The binder covers a patch of β-sheet and the neighbouring loops on a bacterial DUF3168 domain-containing protein. This surface mixes aromatic and aliphatic side chains with charged ones, and the 66-residue minibinder meets it mainly with its first and third helices.

Target sequence: MLTRQQHLDAFLALVKAANTGVPDDEVDVWDGEDLTLNPDAAFPHIAVSLDRISNGPPLEAGADTHEATYLYDVLVFTETDDFGDGQTRALTILDALEAHLTTSSIDGRRVRMVGDEELMAAHRGRYCYAQSYAVPALVSR

Starting binder: MLSILEIVKLLYRKAREAVERGVSESDLEEIVEEVLAEHVENFNGDPGLVEFYLGFAQWFYRRFKR

The predicted pose of the binder on its target:
Amino acid sequence: MLTRQQHLDAFLALVKAANTGVPDDEVDVWDGEDLTLNPDAAFPHIAVSLDRISNGPPLEAGADTHEATYLYDVLVFTETDDFGDGQTRALTILDALEAHLTTSSIDGRRVRMVGDEELMAAHRGRYCYAQSYAVPALVSR
Amino acid sequence: MLSILEIVKLLYRKAREAVERGVSESDLEEIVEEVLAEHVENFNGDPGLVEFYLGFAQWFYRRFKR
Repeated sequence: MLTRQQHLDAFLALVKAANTGVPDDEVDVWDGEDLTLNPDAAFPHIAVSLDRISNGPPLEAGADTHEATYLYDVLVFTETDDFGDGQTRALTILDALEAHLTTSSIDGRRVRMVGDEELMAAHRGRYCYAQSYAVPALVSR
Repeated sequence: MLSILEIVKLLYRKAREAVERGVSESDLEEIVEEVLAEHVENFNGDPGLVEFYLGFAQWFYRRFKR
């Protein structure tokens, strides 16, 4: 069984291992407490946020172990330039993420895509799409 | 001055705080304008730029309010 931090680290590793073309240095975790000032940050960029952990009932009456679901949001930032259209780039990255993540497992449990793919924002050739992923896990206390 | 990604990360935090304080979603535009006035060089109230960052703030707000 993984700790919450270990689970997040594993999900991040899967995002980095997808063949998105986004460099590992542009795959980031957002925790809401740190404003990371990276003057060299560039598009395309991927941000990962752990949205919530939904805890279920104990597996058996009185058990110390219960099922949980980790919900991750993945944000994809792109821009249009001389080499390609930003929206096309975002959709290509989203396809690569889905293909890798949904055929992967964390601690023996399959990652699944959930909810809608959503265009969060677009302005002057810059785009951000969001997609969420759910991963079941066993948790002991 | 902040980059686009730094401003979006700041709006992530601001949206969380807004939900916690019970601020209405309709008041997010003022919050976005304040962030842009502080962190974007020569910000002049450009409605297209405000709309861009408001999209992030609203999306984060809706996620935190769930």

Nothing here is measured in a laboratory: every structure and outcome is a computed prediction. Each step edits the parent sequence, the best binder up to that point, and is compared with it.

## Step 1: a loop glycine

What does Gly48Ser do to predicted binding strength? It leaves it about the same. The glycine backbone hydrogen-bonds to target His123, and serine keeps a bond to that residue. The edit is not retained.

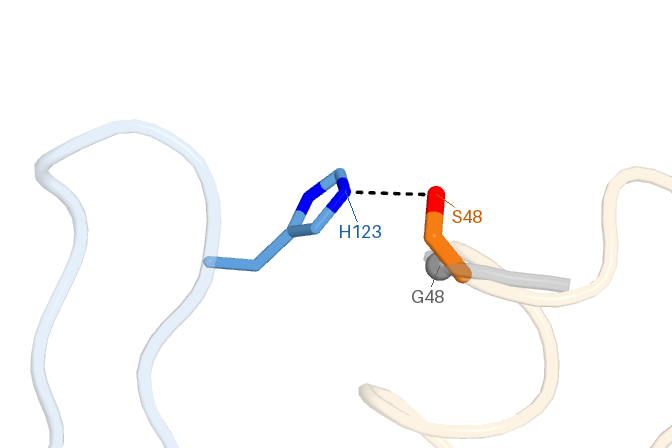
Gly48Ser beside target His123, with the old side chain gray, the new one orange and target residues blue. The close-ups each come from a single predicted structure, whose polar contacts are dashed; some don't hold up in repeat predictions, and the text doesn't count them.

## Step 2: positions 5 and 60

Does Leu5Val+Phe60Trp improve on the parent sequence? No, predicted binding declines. Leu5, in helix 1, nestles against target Ala41, Phe43, His45 and Phe77; Phe60, in helix 3, meets target Trp30, Leu75 and Met120. The variant cannot be placed reliably, and either size change could spoil the fit.

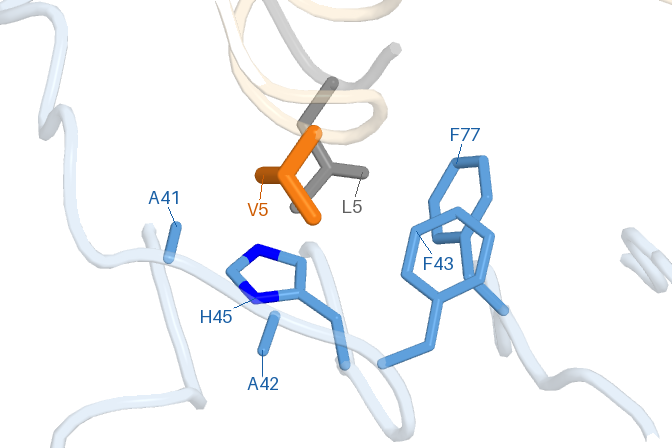
Leu5Val with target Ala41, Phe43, His45 and Phe77.

## Step 3: the same pair

Does Leu5Phe+Phe60Leu weaken predicted binding? Yes, sharply, and the pose becomes uncertain. Both positions stay hydrophobic, which suggests that shape matters for at least one of them.

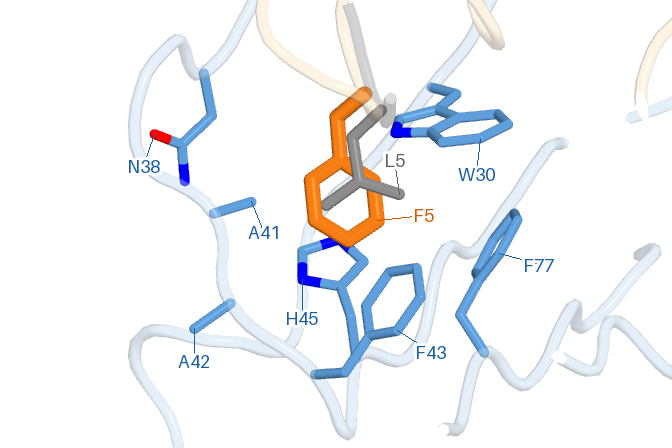
Leu5Phe with target Trp30, Phe43, His45 and Phe77.

## Step 4: two arginines

Gain, loss or no change from Arg13Gln+Arg63Tyr? A large predicted loss, with no dependable pose. Arg13 only brushes the target, whereas Arg63, in helix 3, forms salt bridges with target Asp51 and Asp73. Tyrosine cannot make these and may fit poorly, though neither edit is isolated.

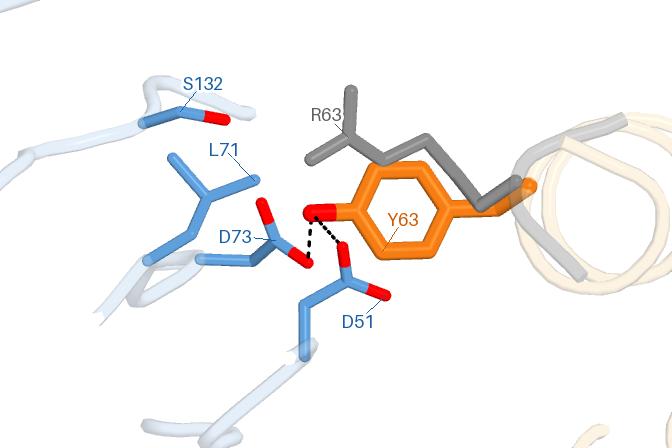
Arg63Tyr with target Asp51, Asp73 and Ser132.

## Step 5: positions 9 and 56

How does Lys9Met+Phe56Arg affect modelled binding? It falls steeply, leaving the placement unresolved. Lys9, in helix 1, gives up a salt bridge to target Asp28. Phe56, in helix 3, lies against target Phe77, Met120, Ala121 and Cys128, where burying a charge is probably costly.

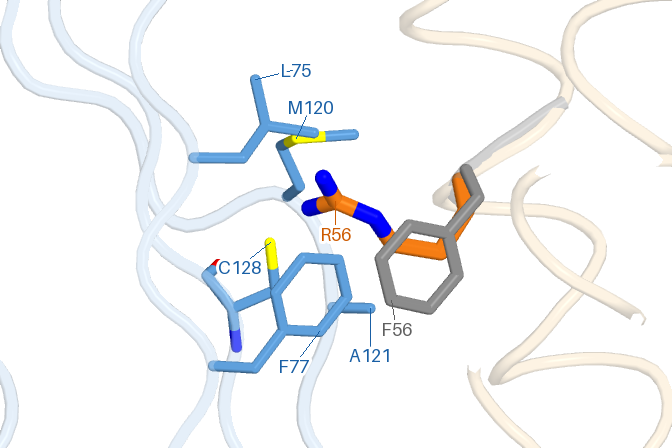
Phe56Arg laid onto the parent's pose, with target Phe77, Met120, Ala121 and Cys128.

## Step 6: positions 46 and 60

Is Asp46Asn+Phe60Leu expected to bind better than the parent sequence? No, far worse, with no trustworthy pose. The binder's loop residue Asp46 merely grazes target Arg124. Phe60Leu now appears in two large losses, making it the likelier cause.

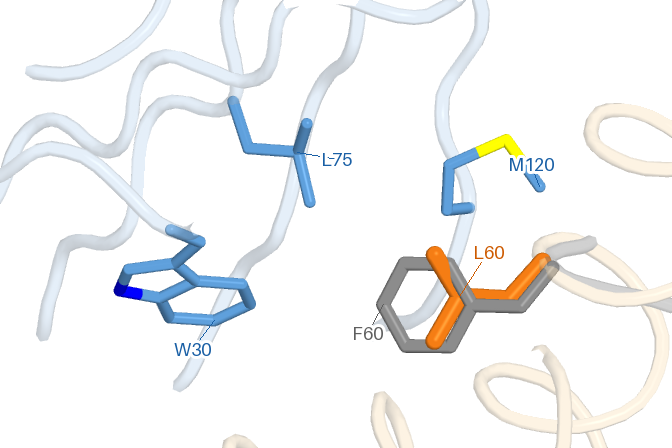
Phe60Leu with target Trp30, Leu75 and Met120.

## Step 7: early in helix 1

Does Ile4Lys+Glu6Arg weaken computed binding? Yes, and the binder's placement becomes doubtful. Ile4 rests on target Phe43 and Arg126, and Glu6 on target Leu37. Lysine would put like charges together near Arg126, one possible explanation.

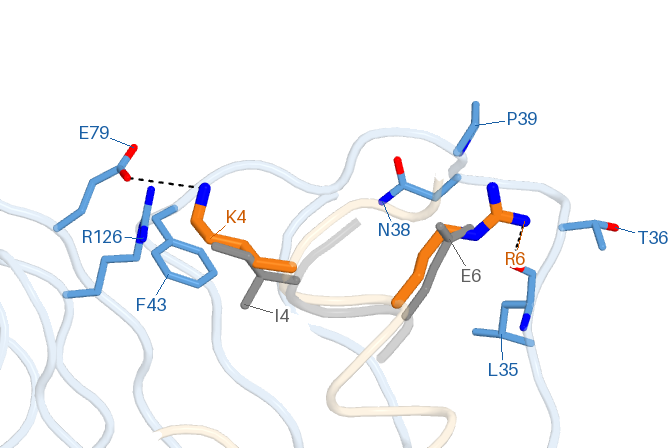
Ile4Lys+Glu6Arg with target Leu35, Pro39, Phe43 and Arg126.

## Step 8: positions 56 and 66

Is Phe56Gln+Arg66Ala a gain, a loss or neither? A large predicted loss, without a credible pose. Glutamine brings a polar amide to the greasy patch around target Met120, while alanine removes the terminal Arg66's salt bridge to target Asp51. Either could hurt.

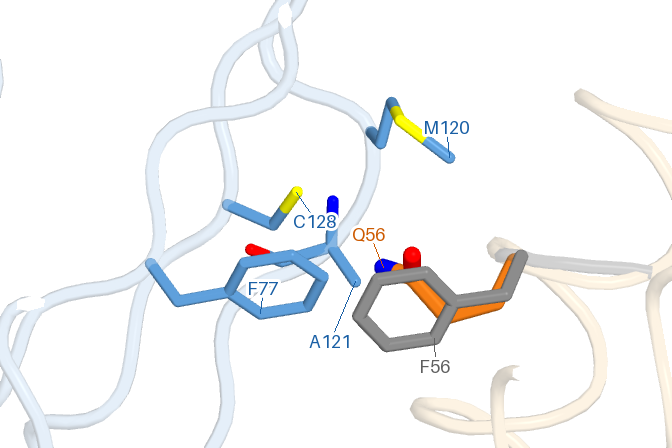
Phe56Gln laid onto the parent's pose, with target Phe77, Met120, Ala121 and Cys128.

## Step 9: the amino terminus

What is the impact of Leu2Lys? Predicted binding is essentially unaffected. Leucine hardly reaches target Leu37 and lysine finds no lasting partner, so little seems to be at stake. The parent sequence stays.

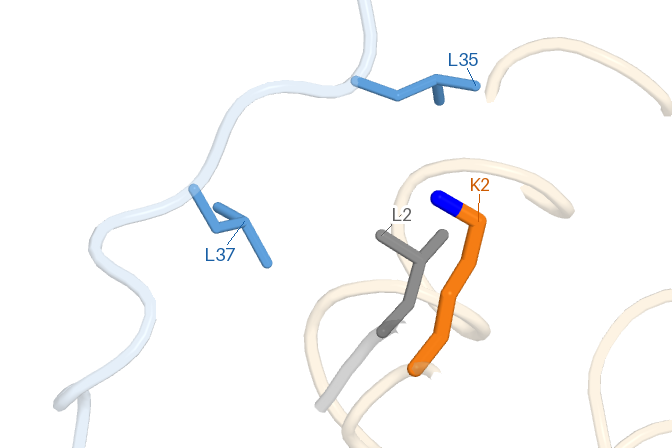
Leu2Lys near target Leu35 and Leu37.

## Step 10: positions 5 and 63

Does Leu5Ile+Arg63Asn beat the parent sequence? No, predicted binding is on a par, and neither edit is kept. Isoleucine preserves leucine's contacts and adds target Ala42. Asparagine loses both salt bridges and the hydrogen bond to target Ser132. Those bonds therefore look dispensable, unless the isoleucine compensates.

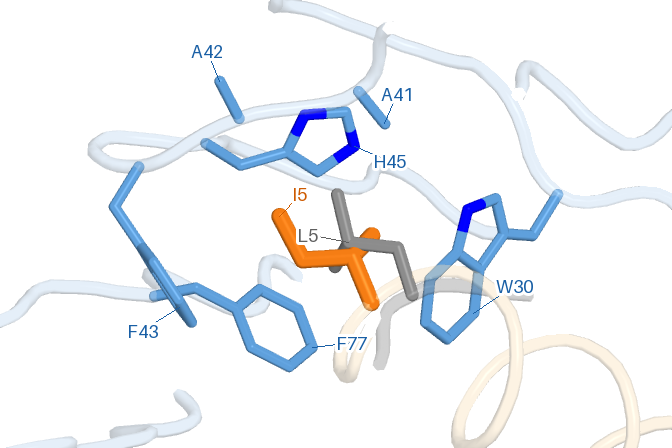
Leu5Ile with target Ala41, Ala42, Phe43, His45 and Phe77.

## Step 11: the carboxyl end

Does Arg63Met+Arg66Gly weaken modelled binding? Yes, greatly, and no pose is convincing. Both positive charges facing target Asp51 and Asp73 disappear. Since step 10 tolerates losing Arg63, the trouble may be losing Arg66, losing both, or placing methionine among acids.

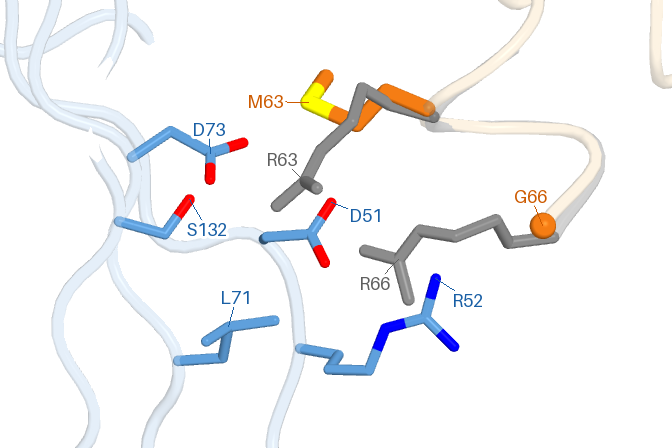
Arg63Met+Arg66Gly laid onto the parent's pose, with target Asp51, Arg52 and Asp73.

## Step 12: positions 46 and 52

Gain, loss or no change from Asp46Glu+Phe52Arg? A heavy predicted loss, with an unsettled pose. Binder Phe52, in helix 3, covers target Ala121, Ala122, His123 and Arg126. Trading that ring for a charge near another arginine seems more disruptive than lengthening Asp46, but the edits are not separated.

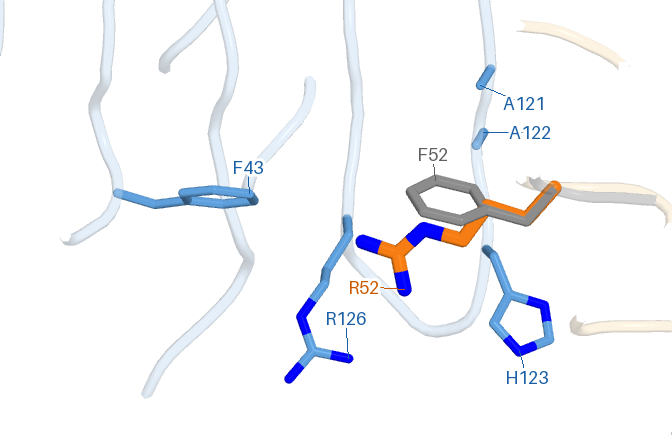
Phe52Arg laid onto the parent's pose, with target Ala121, Ala122, His123 and Arg126.

## Step 13: positions 9 and 46

How does Lys9Leu+Asp46Phe change expected binding? It drops sharply, and the binder has no clear placement. Leucine cannot pair with target Asp28, and phenylalanine replaces an acid near target Arg124. The contacts do not tell which matters.

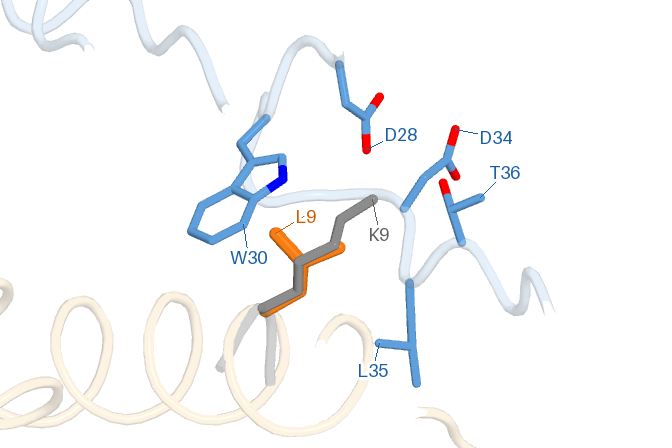
Lys9Leu laid onto the parent's pose, with target Asp28, Trp30 and Leu35.

## Step 14: the middle of helix 3

Does Phe56Leu improve on the parent sequence? Yes, predicted binding improves, and the edit is carried forward. Leucine lets go of target Phe77 but keeps Met120, Ala121 and Cys128. Binder Phe52 now reaches target Cys128, and binder Lys9 reaches target Leu35, so the smaller hydrophobic side chain may let the helices settle better.

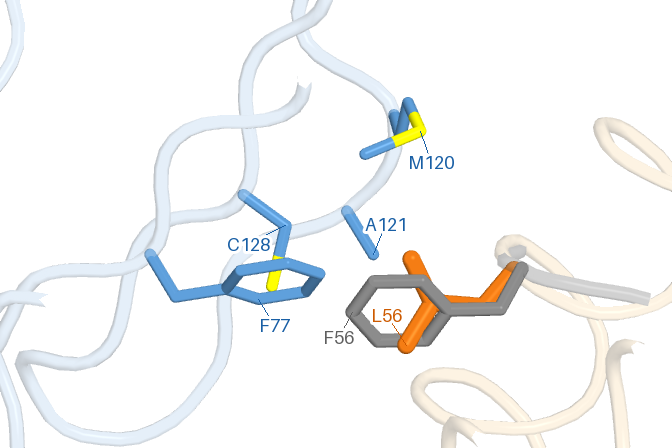
Phe56Leu with target Phe77, Met120, Ala121 and Cys128.

## Step 15: position 56 again

Does Leu56Lys weaken predicted binding? Yes, severely, leaving no reliable pose. This lone edit puts a charge against target Met120, Ala121 and Cys128. Together with the arginine and glutamine variants, it suggests that the site needs a nonpolar partner.

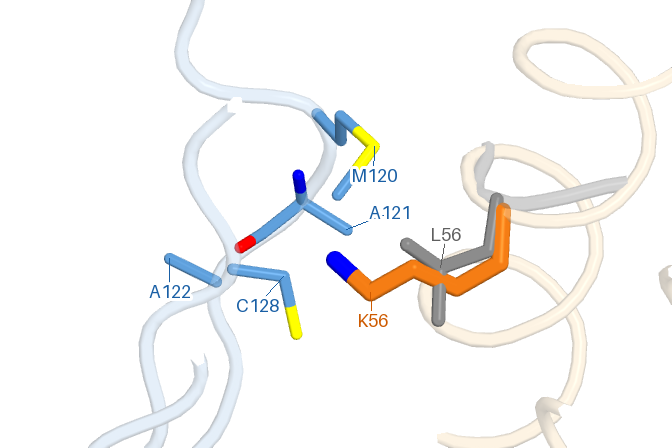
Leu56Lys laid onto the parent's pose, with target Met120, Ala121 and Cys128.

## Step 16: position 60

Does Phe60Met bring a gain, a loss or no change? A large computed loss. In this parent sequence Phe60 leans on target Leu75, whereas methionine only skims target Trp30, and binder Phe52 slips off target Cys128. The rigid ring may help hold the helices in place.

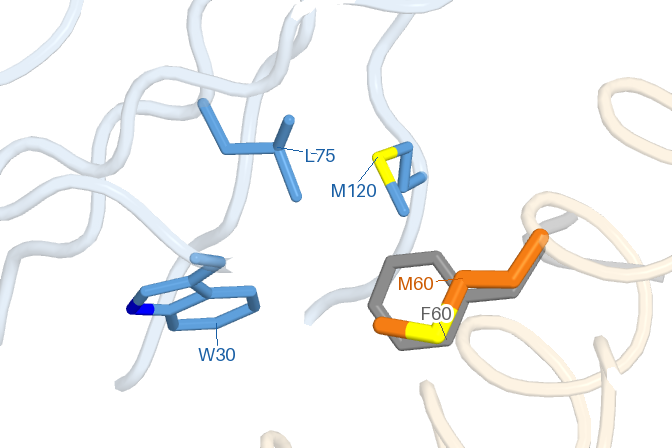
Phe60Met with target Trp30, Leu75 and Met120.

## Step 17: positions 9 and 55

What does Lys9Phe+Gly55Asp do to predicted binding strength? It raises it greatly, and both edits join the parent sequence. Phenylalanine gives up lysine's salt bridge and hydrogen bonds but lies against target Trp30, Leu35, Thr36 and Leu37, a largely nonpolar surface suited to a ring. Binder Tyr12 and Arg16 gain bonds to target Asp31, although binder Phe60 leaves target Leu75. Asp55 scarcely contacts the target, but replacing glycine may steady helix 3, so the credit cannot be divided.

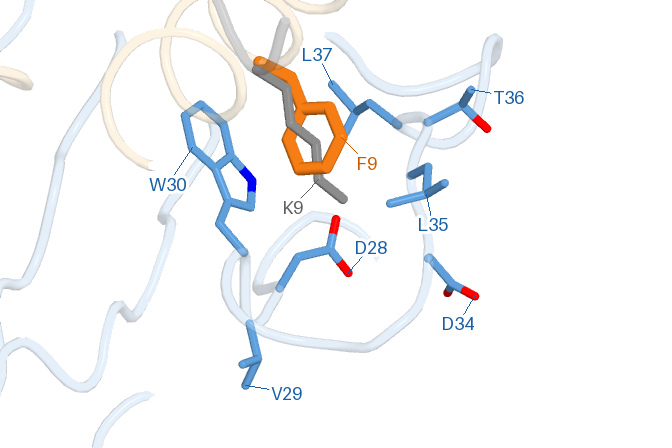
Lys9Phe with target Asp28, Trp30, Leu35, Thr36 and Leu37.

## Step 18: the middle of helix 1

Is Val8Ile+Tyr12Phe better than the parent sequence? Yes, modelled binding improves, and both edits are adopted. Isoleucine keeps valine's contacts with target Trp30 and Phe77. Phenylalanine stays against target Trp30 and Ser49 but loses the hydroxyl's bonds to Asp31 and Ser49. No new contact explains the gain; a snugger, less polar fit is one possibility.

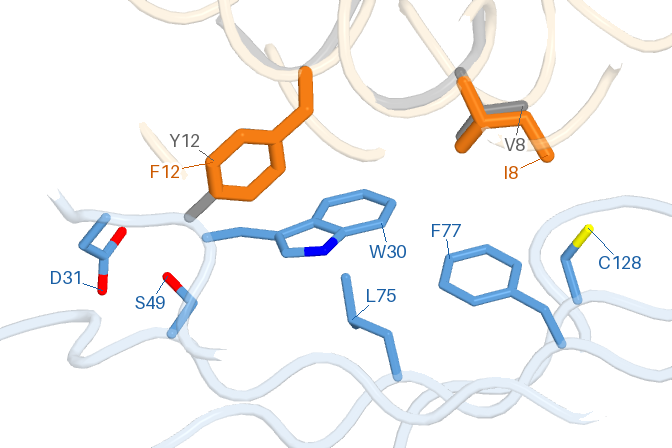
Val8Ile+Tyr12Phe with target Trp30, Asp31, Ser49 and Phe77.

## Step 19: positions 48 and 55

Does Gly48Glu+Asp55Lys weaken predicted binding? No, it looks unaffected, and the parent sequence stands. Glutamate, like glycine, sits at the fringe of target His123, while lysine rests on target Ala121. An acid at binder position 55 thus seems unnecessary.

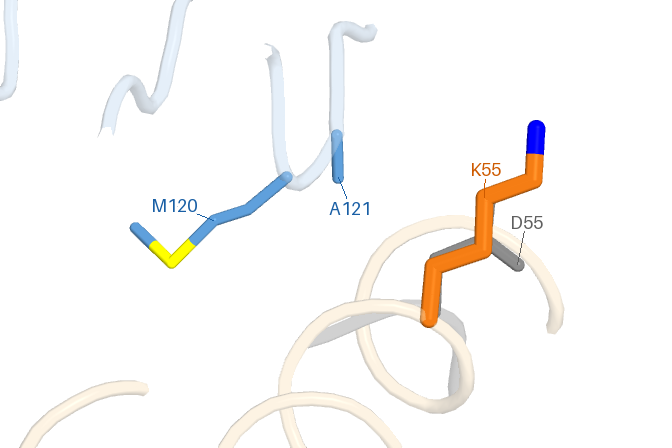
Asp55Lys with target Met120 and Ala121.

## What this target wants

The best design comes from step 18 and carries Val8Ile+Lys9Phe+Tyr12Phe+Gly55Asp+Phe56Leu. It is predicted to bind far better than the starting binder, with a confidently modelled interface.

Final binder: MLSILEIIFLLFRKAREAVERGVSESDLEEIVEEVLAEHVENFNGDPGLVEFYLDLAQWFYRRFKR

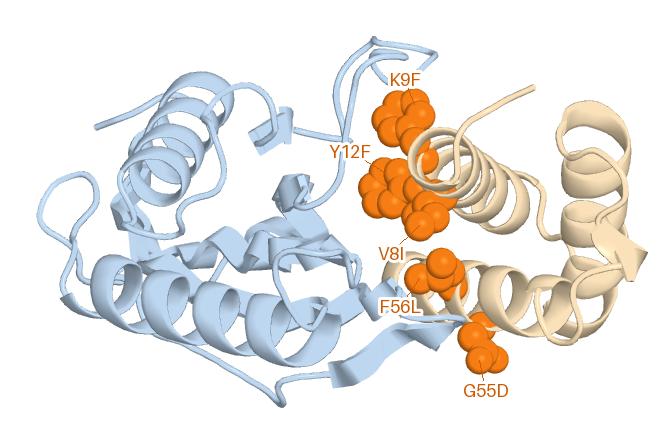
The whole final complex, with the target pale blue, the binder pale orange and side chains that differ from the start as orange spheres.

The predictions favor a hydrophobic face on helix 1: Ile4 and leucine or isoleucine at position 5 against target Phe43, then Ile8, Phe9 and Phe12 around target Trp30. On helix 3 they favor Phe52 and Leu56 over target Ala121 and Cys128. Trp59, never edited, covers target Leu75 and Met120 and hydrogen-bonds to Glu118. Phe60 is worth keeping despite making no steady target contact in the final model, since every variant replacing it fares worse.

At the rim, binder Arg16, Asp46, Arg63 and Arg66 pair with target Asp31, Arg124, Asp73 and Asp51 respectively, though none is shown to be essential alone. Binder positions 2, 48 and 55 appear tolerant. The clearest things to avoid are a charge at position 56 and methionine at 60. On the weaker evidence of paired edits, the predictions also disfavor positive charges at 4 and 52, and removing both Arg63 and Arg66.